Substitutions in a nanobody directed at a YdhG-like protein

The surface covered by the nanobody was a patch of strands and loops, rich in aromatic side chains, on a YdhG-like domain-containing protein from Parapedobacter. All structures and outcomes described here came from computation rather than measurement.

The target sequence was: MESAKKTSFNNVDEYLASVADAKQRSILERVRTTIKRTVPDAEETISYQMPAYRYHGILLYFAAWKNHWGLYPASNSIKETFRDELAHYKQTKGAIQFPWDDPFPDALLIKLIKKRVEENRTATQVNGAANFKTKK

The starting nanobody sequence was: QLQLVESGGGLVQAGGSLRLSCTASGSTYDAGWFRQGPGKEREFVAVILGSGAFTYYVDSVKGRFTISRDNAKNTLYLQMNSLKSEDTAVYYCAAESRRNFDPRYWGKGTRVTVSS

A model of the two together, with the target as the first chain:
């Protein structure tokens, strides 16, 4: 295992190139494209060794794992809002896991991204009132 | 300007444990640990995300290190168990604030030396 190559990525192109499986790489490129089309103004970068997107704050990360790709963060609000749509996906602390062999979740992914945009815009717009939320 | 101050480093025998702390001057969002060993590039160790509390670790420390935080104290922790000589490094705290365009902030580091 070439751990040195996988511990440092300068951009998402390098991250995707490190994913050896061509089908997995294609799926992740589709995730990337969906994010960029849904939020054209999002800044794409690498943060904590994961593809990361910023739009009025941290928007989301995605990453490849052996048996799934993951989307982060999955807030409690997201889990409540999309309970039915997420019911058959494994959900862990702050994460939604999408098996590689499942159909690509086009519509759901767009909805999740848009919900994250709404969450960031609300937090930005109420910075003075954000103290009210942080007290809870 | 967010300020980060690490503590808890020191000399420890292989197989031992240390707990690092990082106190921030204000609220943080995504936060994590990096380390730089002698003659090596700084490498990612662990992160805890602000929303949802997702954690992620580099493979070499998974199962041995645990990242956690106490938001009321603005403090990030790294519990390091089963330490190995290759864990010898200067450990750096890193964090983002909640503001959209703030750069990542870094502490000055705390040295961990694992003797064999």
């Amino acid at each position: 295992m070439e751990s040195a190559k996988k511990t440092s990525f300068n951009n998402v192109d390098e991250y995707l190139a490190s994913v050896a499986d061509a089908k997995q790489r294609s799926i992740l490129e589709r995730v990337r494209t969906t994010i960029k089309r849904t939020v054209p103004d999002a800044e794409e970068t690498i943060s904590y060794q994961m593809p990361a997107y910023r739009y009025h704050g941290i928007l989301l990360y995605f990453a490849a794992w052996k048996n799934h790709w993951g989307l982060y963060p999955a807030s409690n609000s997201i889990k409540e809002t999309f309970r039915d749509e997420l019911a058959h996906y494994k959900q862990t602390k702050g994460a939604i896991q999408f098996p590689w062999d499942d159909p690509f979740p086009d519509a759901l992914l767009i909805k999740l991204i848009k919900k994250r945009v709404e969450e960031n815009r609300t937090a930005t717009q109420v910075n003075g009132a954000a103290n009210f939320k942080t007290k809870k | 300007q967010l300020q980060l101050v690490e503590s808890g480093g020191g000399l420890v025998q292989a197989g031992g444990s240390l707990r690092l702390s990082c106190t921030a001057s204000g609220s943080t969002y995504d936060a994590g640990w990096f380390r730089q060993g002698p003659g090596k590039e700084r490498e990612f160790v662990a992160v805890i995300l602000g929303s949802g509390a997702f954690t992620y670790y580099v493979d070499s420390v998974k199962g041995r290190f645990t990242i956690s935080r106490d938001n009321a104290k603005n403090t990030l922790y790294l519990q390091m168990n089963s330490l190995k000589s290759e864990d010898t490094a200067v450990y750096y705290c890193a964090a983002e604030s909640r503001r959209n365009f703030d750069p990542r902030y870094w502490g000055k580091g705390t040295r961990v030396t694992v003797s064999s």

Residues are numbered sequentially along each chain, not by an antibody scheme. In the starting model, target Tyr48 lay against binder Asp30, Phe34, Phe44, Val47, Glu96 and Arg104. Binder Leu49, Ser51, Phe54 and Tyr56 together covered target Tyr61, Trp65, Tyr72 and Pro73. Each trial made one substitution in the parent sequence, meaning the best design up to that point.

In trial 1, F54T greatly loosened the nanobody's predicted grip on the target. Phe54, in the binder's second complementarity-determining region (CDR2), had rested against target Tyr72. With threonine there, no reliable bound arrangement emerged. A short, branched side chain probably could not replace the broad nonpolar face of the ring.

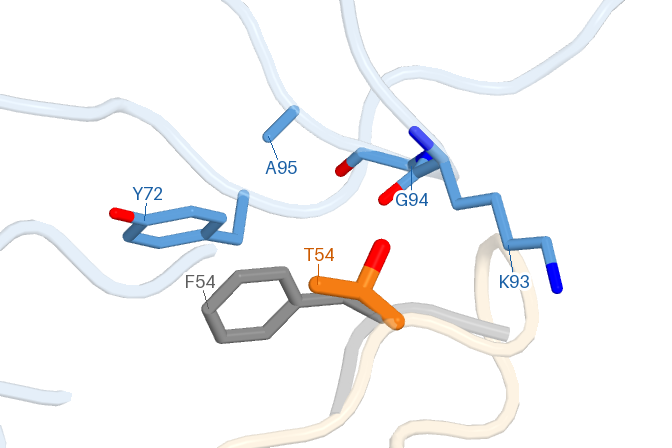
F54T laid onto the parent's pose, with the old side chain in gray, the new one in orange, and target Tyr72, Lys93, Gly94 and Ala95 in blue. Dashes in these pictures mark polar contacts in a single prediction; a bond that most other predictions lack is treated as absent in the text.

With the starting sequence still the baseline, A31I in trial 2 sharply lowered predicted affinity. Binder Ala31, near the end of CDR1, had only grazed target Tyr48, and the isoleucine variant could not be placed with confidence. A light contact need not mean spare room, and the larger side chain may have crowded the base of the loop.

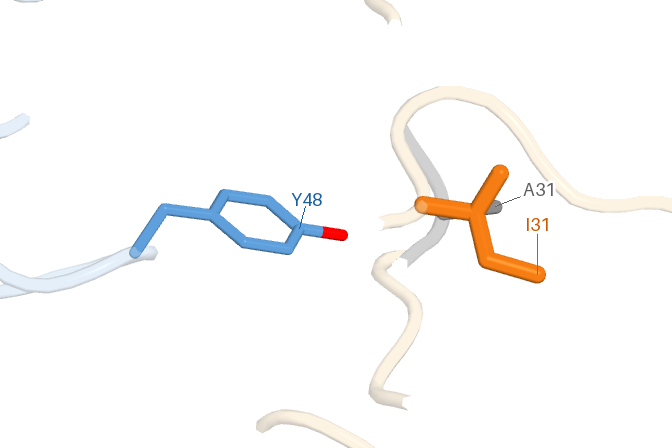
A31I beside target Tyr48.

The effect of G32Q on predicted binding, in trial 3, was strongly negative. Binder Gly32 had also made only marginal contact with target Tyr48, and glutamine left the binding mode uncertain. The absence of a side chain here may have provided space for the tyrosine or for the binder residues around it.

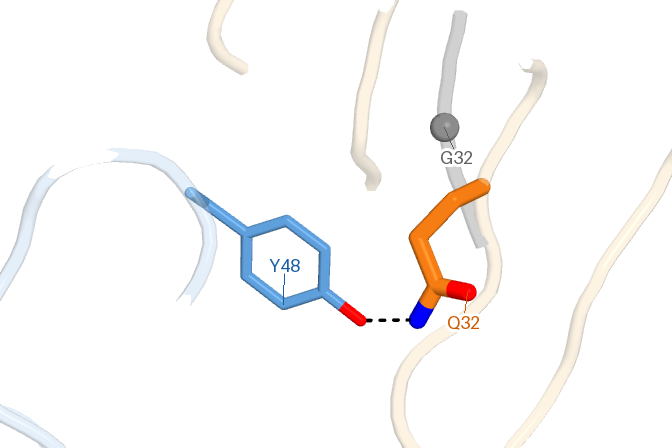
G32Q beside target Tyr48.

Trial 4 introduced D30L, and predicted binding deteriorated greatly relative to the parent sequence. Asp30, in the binder's CDR1, had contacted target Tyr48 and Tyr61 and formed a hydrogen bond to the latter. Leucine has a similar branched shape but no polar side-chain atoms, which may explain why it yielded no convincing complex.

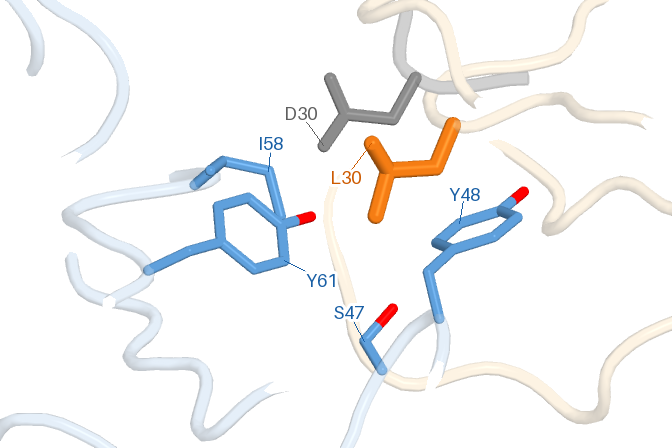
D30L among target Ser47, Tyr48, Ile58 and Tyr61.

In trial 5, the modelled grip of the D30Y variant was much looser. Where binder Asp30 had bonded to target Tyr61, no dependable contacts could now be assigned. Tyrosine can form hydrogen bonds, but its hydroxyl is uncharged and lies much farther from the backbone, so it was probably a poor stand-in for the carboxylate.

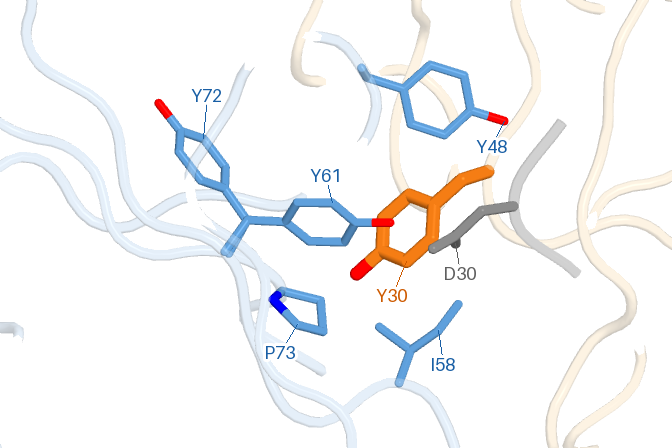
D30Y with target Tyr48, Ile58, Tyr61, Tyr72 and Pro73.

Against the same parent sequence, Y56R in trial 6 kept predicted affinity near baseline. Binder Tyr56, just beyond CDR2, had leaned on target Trp65. Arginine preserved that contact, reached target Met50 and donated a hydrogen bond to the backbone of target Tyr48. The cost of confining a flexible, charged side chain may have offset these additions, and the substitution was not retained.

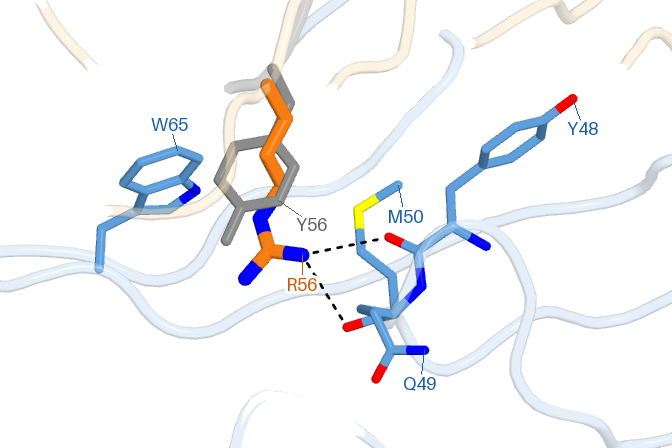
Y56R with target Tyr48, Gln49, Met50 and Trp65.

In trial 7, the effect of Y56T on computed binding was positive. Threonine still lay against target Trp65, but the nanobody shifted on the surface, and the backbone of binder Asp30 gained a hydrogen bond to target Tyr48. A side chain shorter than tyrosine or arginine may have let the binder settle more favorably. The Y56T variant became the parent sequence.

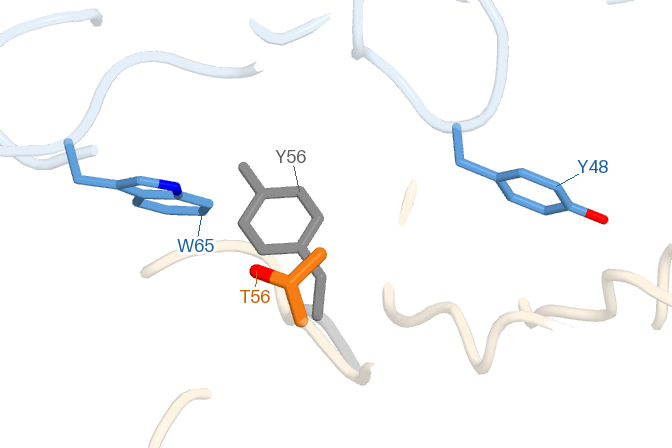
Y56T with target Tyr48 and Trp65.

Trial 8 added A53G, and predicted binding improved greatly over the new parent. Ala53, in the binder's CDR2, had pressed against target Lys93, whereas glycine only brushed Lys93 and its neighbor Gly94. Binder Leu49 gained contact with target Pro73, as did binder Asn100 with target His56, although binder Asp30 lost both its packing and its backbone hydrogen bond with target Tyr48. Removing the methyl group may have relieved crowding or allowed a backbone conformation more accessible to glycine. Y56T/A53G was carried forward as the parent sequence.

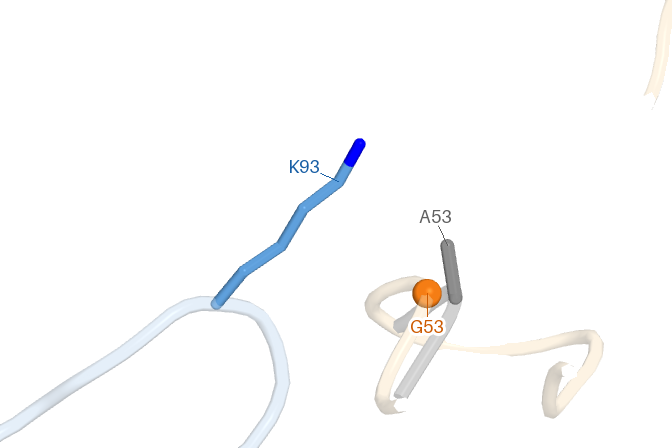
A53G beside target Lys93.

In trial 9, G52S loosened the predicted grip considerably. Gly52, also in the binder's CDR2, had formed a backbone-to-backbone hydrogen bond with target Gly94. Serine touched Gly94 without that bond, and binder Leu49 came away from target Pro73. The hydroxyl may have been shielded from water without finding a partner.

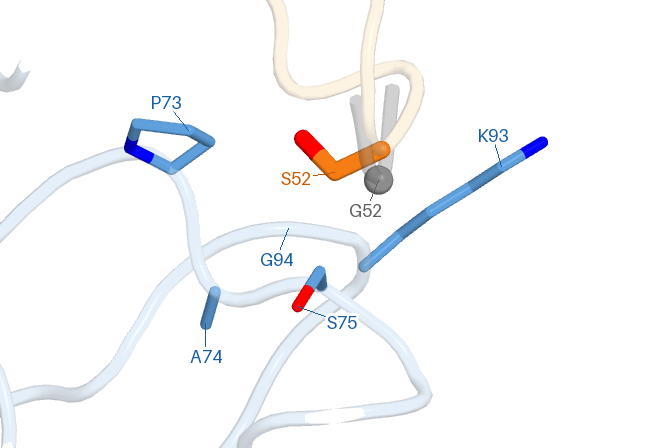
G52S with target Pro73, Ala74, Ser75, Lys93 and Gly94.

Trial 10 repeated D30L, now with Y56T/A53G as the baseline, and predicted affinity again fell steeply. The variant had no trustworthy bound orientation. In this parent, binder Asp30 contacted target Tyr61 but no longer Tyr48, which suggested that its value did not depend on packing against Tyr48.

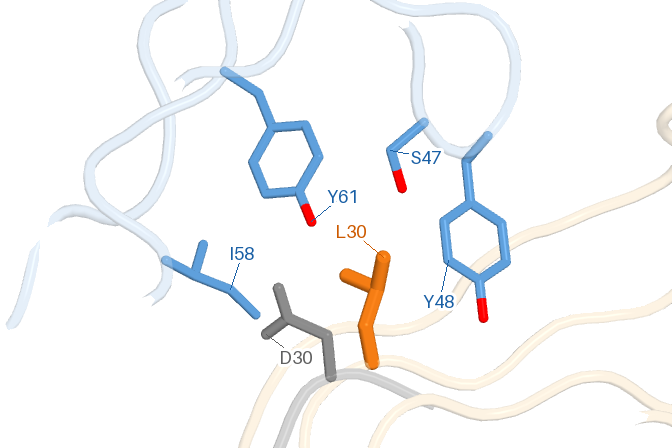
D30L among target Ser47, Tyr48, Ile58 and Tyr61.

The effect of G52A on modelled binding, in trial 11, was roughly neutral. Alanine lost the backbone hydrogen bond to target Gly94 and only skimmed the nearby loops, while binder Leu49 and Ser51 both left target Pro73. In possible compensation, binder Tyr29 gained a hydrogen bond to target Arg116 and binder Asp30 regained contact with target Tyr48. The bond to Gly94 thus appeared dispensable, but the parent sequence kept its glycine.

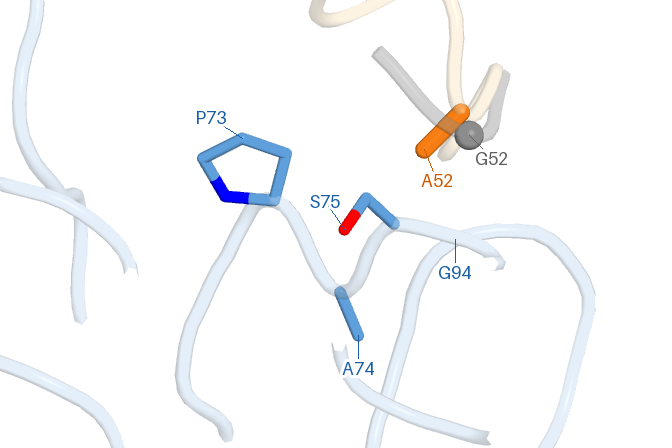
G52A with target Pro73, Ala74, Ser75 and Gly94.

Trial 12 introduced G52L, and predicted binding deteriorated relative to the parent sequence. Leucine exchanged the backbone hydrogen bond for packing against target Ser75, Asn76 and Gly94. Binder Leu49 and Ser51 again lost target Pro73, while binder Tyr29 and Arg98 gained hydrogen bonds to target Arg116 and Asn120, respectively. Since alanine had incurred the same losses without penalty, leucine's bulk against a polar surface was a plausible cause.

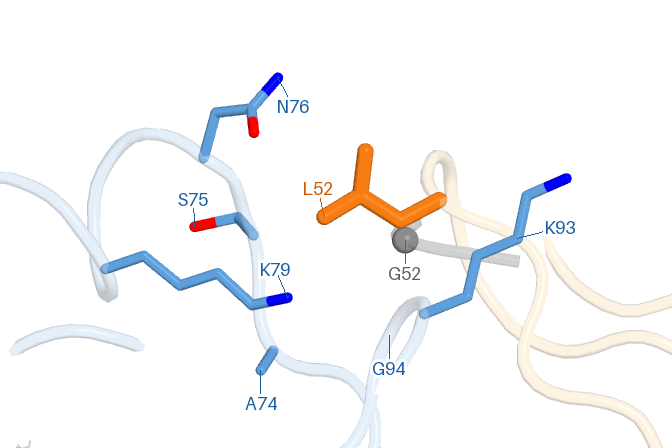
G52L with target Ala74, Ser75, Asn76, Lys79, Lys93 and Gly94.

In trial 13, the D30N variant had a looser predicted grip. Asparagine kept the hydrogen bond to target Tyr61 but packed against target Tyr48 instead. Binder Leu49 lost contact with target Pro73, and binder Asn100 with target His56. The penalty was milder than with leucine or tyrosine, suggesting that a short polar group supplied part of what was needed and that the carboxylate, a stronger hydrogen-bond acceptor, supplied more.

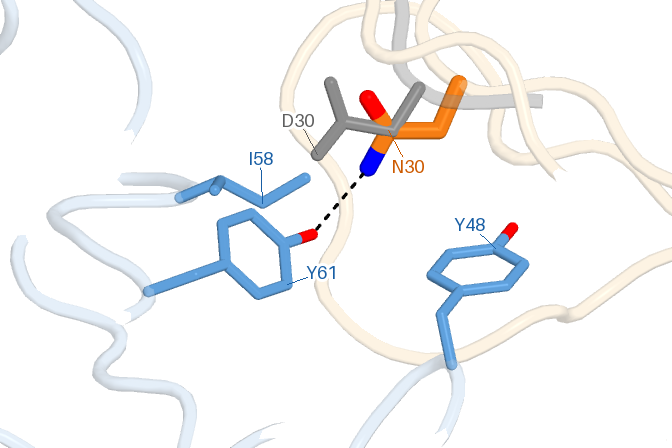
D30N with target Tyr48, Ile58 and Tyr61.

With Y56T/A53G still the baseline, G53S in trial 14 markedly lowered computed affinity. Like the original alanine, serine bore against target Lys93, and the contact between binder Leu49 and target Pro73 was absent. Both residues fared far worse than glycine, implying that even a small side chain hindered the seating of this loop.

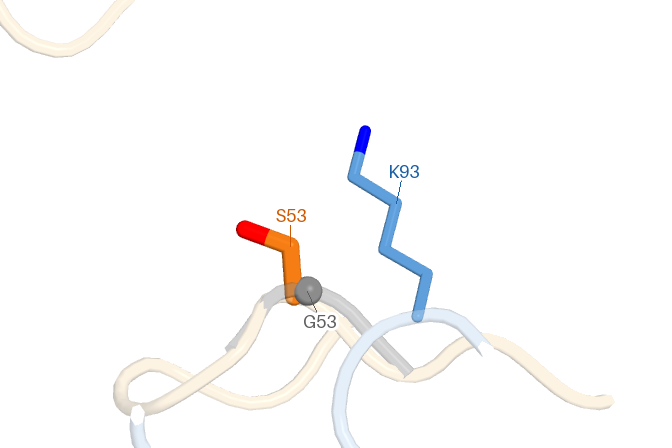
G53S beside target Lys93.

In trial 15, the effect of R99K on predicted binding was essentially neutral. Arg99, in the binder's CDR3, had made glancing contact with target Asn131, and lysine made similarly slight contact with target Asn127. The exchange preserved a positive charge at what seemed a peripheral position, and it was not carried forward.

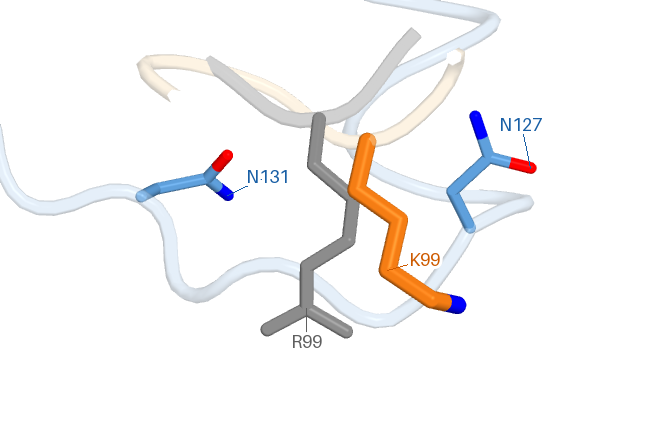
R99K with target Asn127 and Asn131.

Trial 16 introduced F54S, and expected binding deteriorated severely relative to the parent sequence. By now binder Phe54 lay across target Gly94 and Ala95 as well as Tyr72. Serine gave no credible model of the complex, presumably because it was too small and polar to cover that surface.

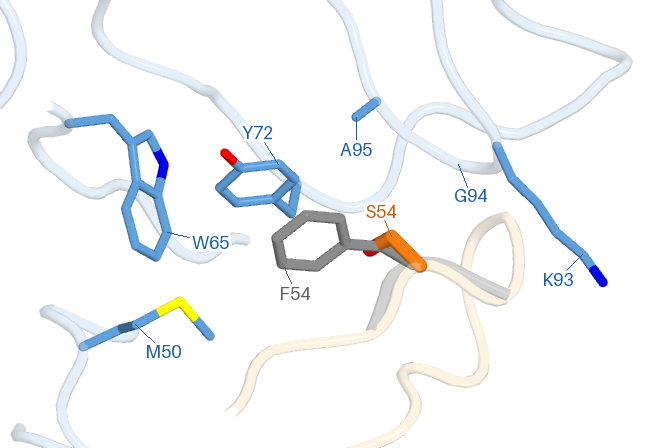
F54S laid onto the parent's pose, with target Met50, Trp65, Tyr72, Lys93, Gly94 and Ala95.

In trial 17, G52R greatly loosened the modelled grip. Arginine extended along target Ser75, Asn76, Lys79 and Gly94 and formed a hydrogen bond to Asn76, but the backbone bond to Gly94 was gone. The nanobody shifted, its Phe54 gaining a backbone-to-backbone hydrogen bond with target Lys93 while its Leu49 and Ser51 left target Pro73. Repulsion between the arginine and nearby target Lys79 may have outweighed the new contacts. Size alone could not explain the results at this position, since serine had fared worse than leucine.

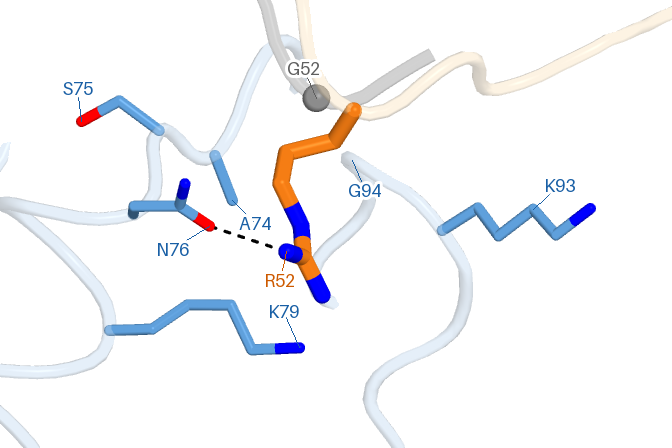
G52R with target Ala74, Ser75, Asn76, Lys79, Lys93 and Gly94.

Compared with the parent sequence, F54R in trial 18 lowered predicted affinity by a wide margin. Without the ring that had covered target Tyr72, Gly94 and Ala95, the nanobody could not be positioned reliably. Arginine is large, yet it fared poorly, as threonine and serine had, so the site probably needed a flat, nonpolar face rather than bulk alone.

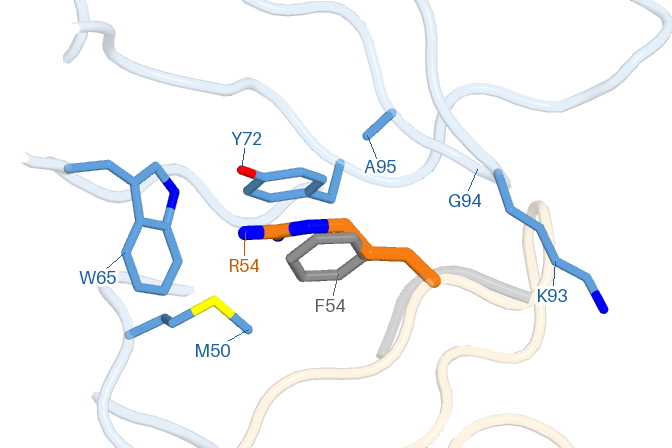
F54R laid onto the parent's pose, with target Met50, Trp65, Tyr72, Lys93, Gly94 and Ala95.

The best design overall was Y56T/A53G, which had a confidently modelled interface and was predicted to bind far better than the starting nanobody. Its sequence was: QLQLVESGGGLVQAGGSLRLSCTASGSTYDAGWFRQGPGKEREFVAVILGSGGFTTYVDSVKGRFTISRDNAKNTLYLQMNSLKSEDTAVYYCAAESRRNFDPRYWGKGTRVTVSS

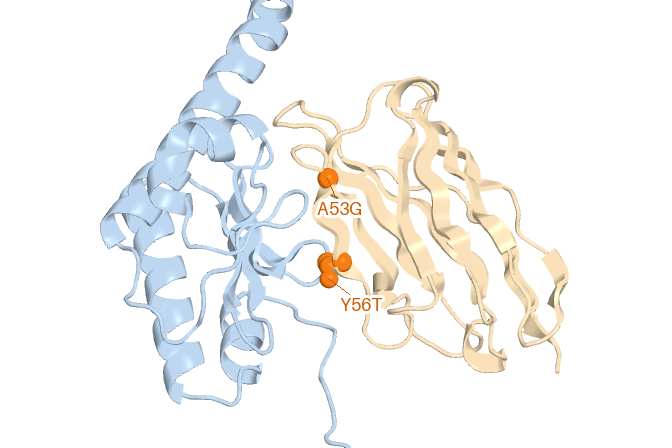
The whole final complex, with the target in pale blue, the binder in pale orange and the Y56T/A53G substitutions as orange spheres.

Taken together, the predictions favored a binder that surrounded target Tyr48 with the nonpolar side chains of Phe34, Phe44 and Val47, supported by hydrogen bonds from binder Glu96 to Tyr48 and from binder Arg104 to target Ser47. In the final model, binder Asp59 also formed a salt bridge with target Lys5, and the backbone of binder Asn100 bonded to target Arg54. These positions were never varied, so their roles rested on the modelled contacts alone.

Among the binder positions tested, the predictions favored a short carboxylate at 30 to bond with target Tyr61, an aromatic ring at 54 to cover target Tyr72, glycine at 53 beside target Lys93, and a compact threonine at 56 against target Trp65. They accepted glycine or alanine at 52, and arginine or lysine at 99. They disfavored added bulk at 31 and 32, uncharged replacements at 30, even small side chains at 53, polar replacements at 54, and polar or bulky residues at 52, including a positive charge near target Lys79.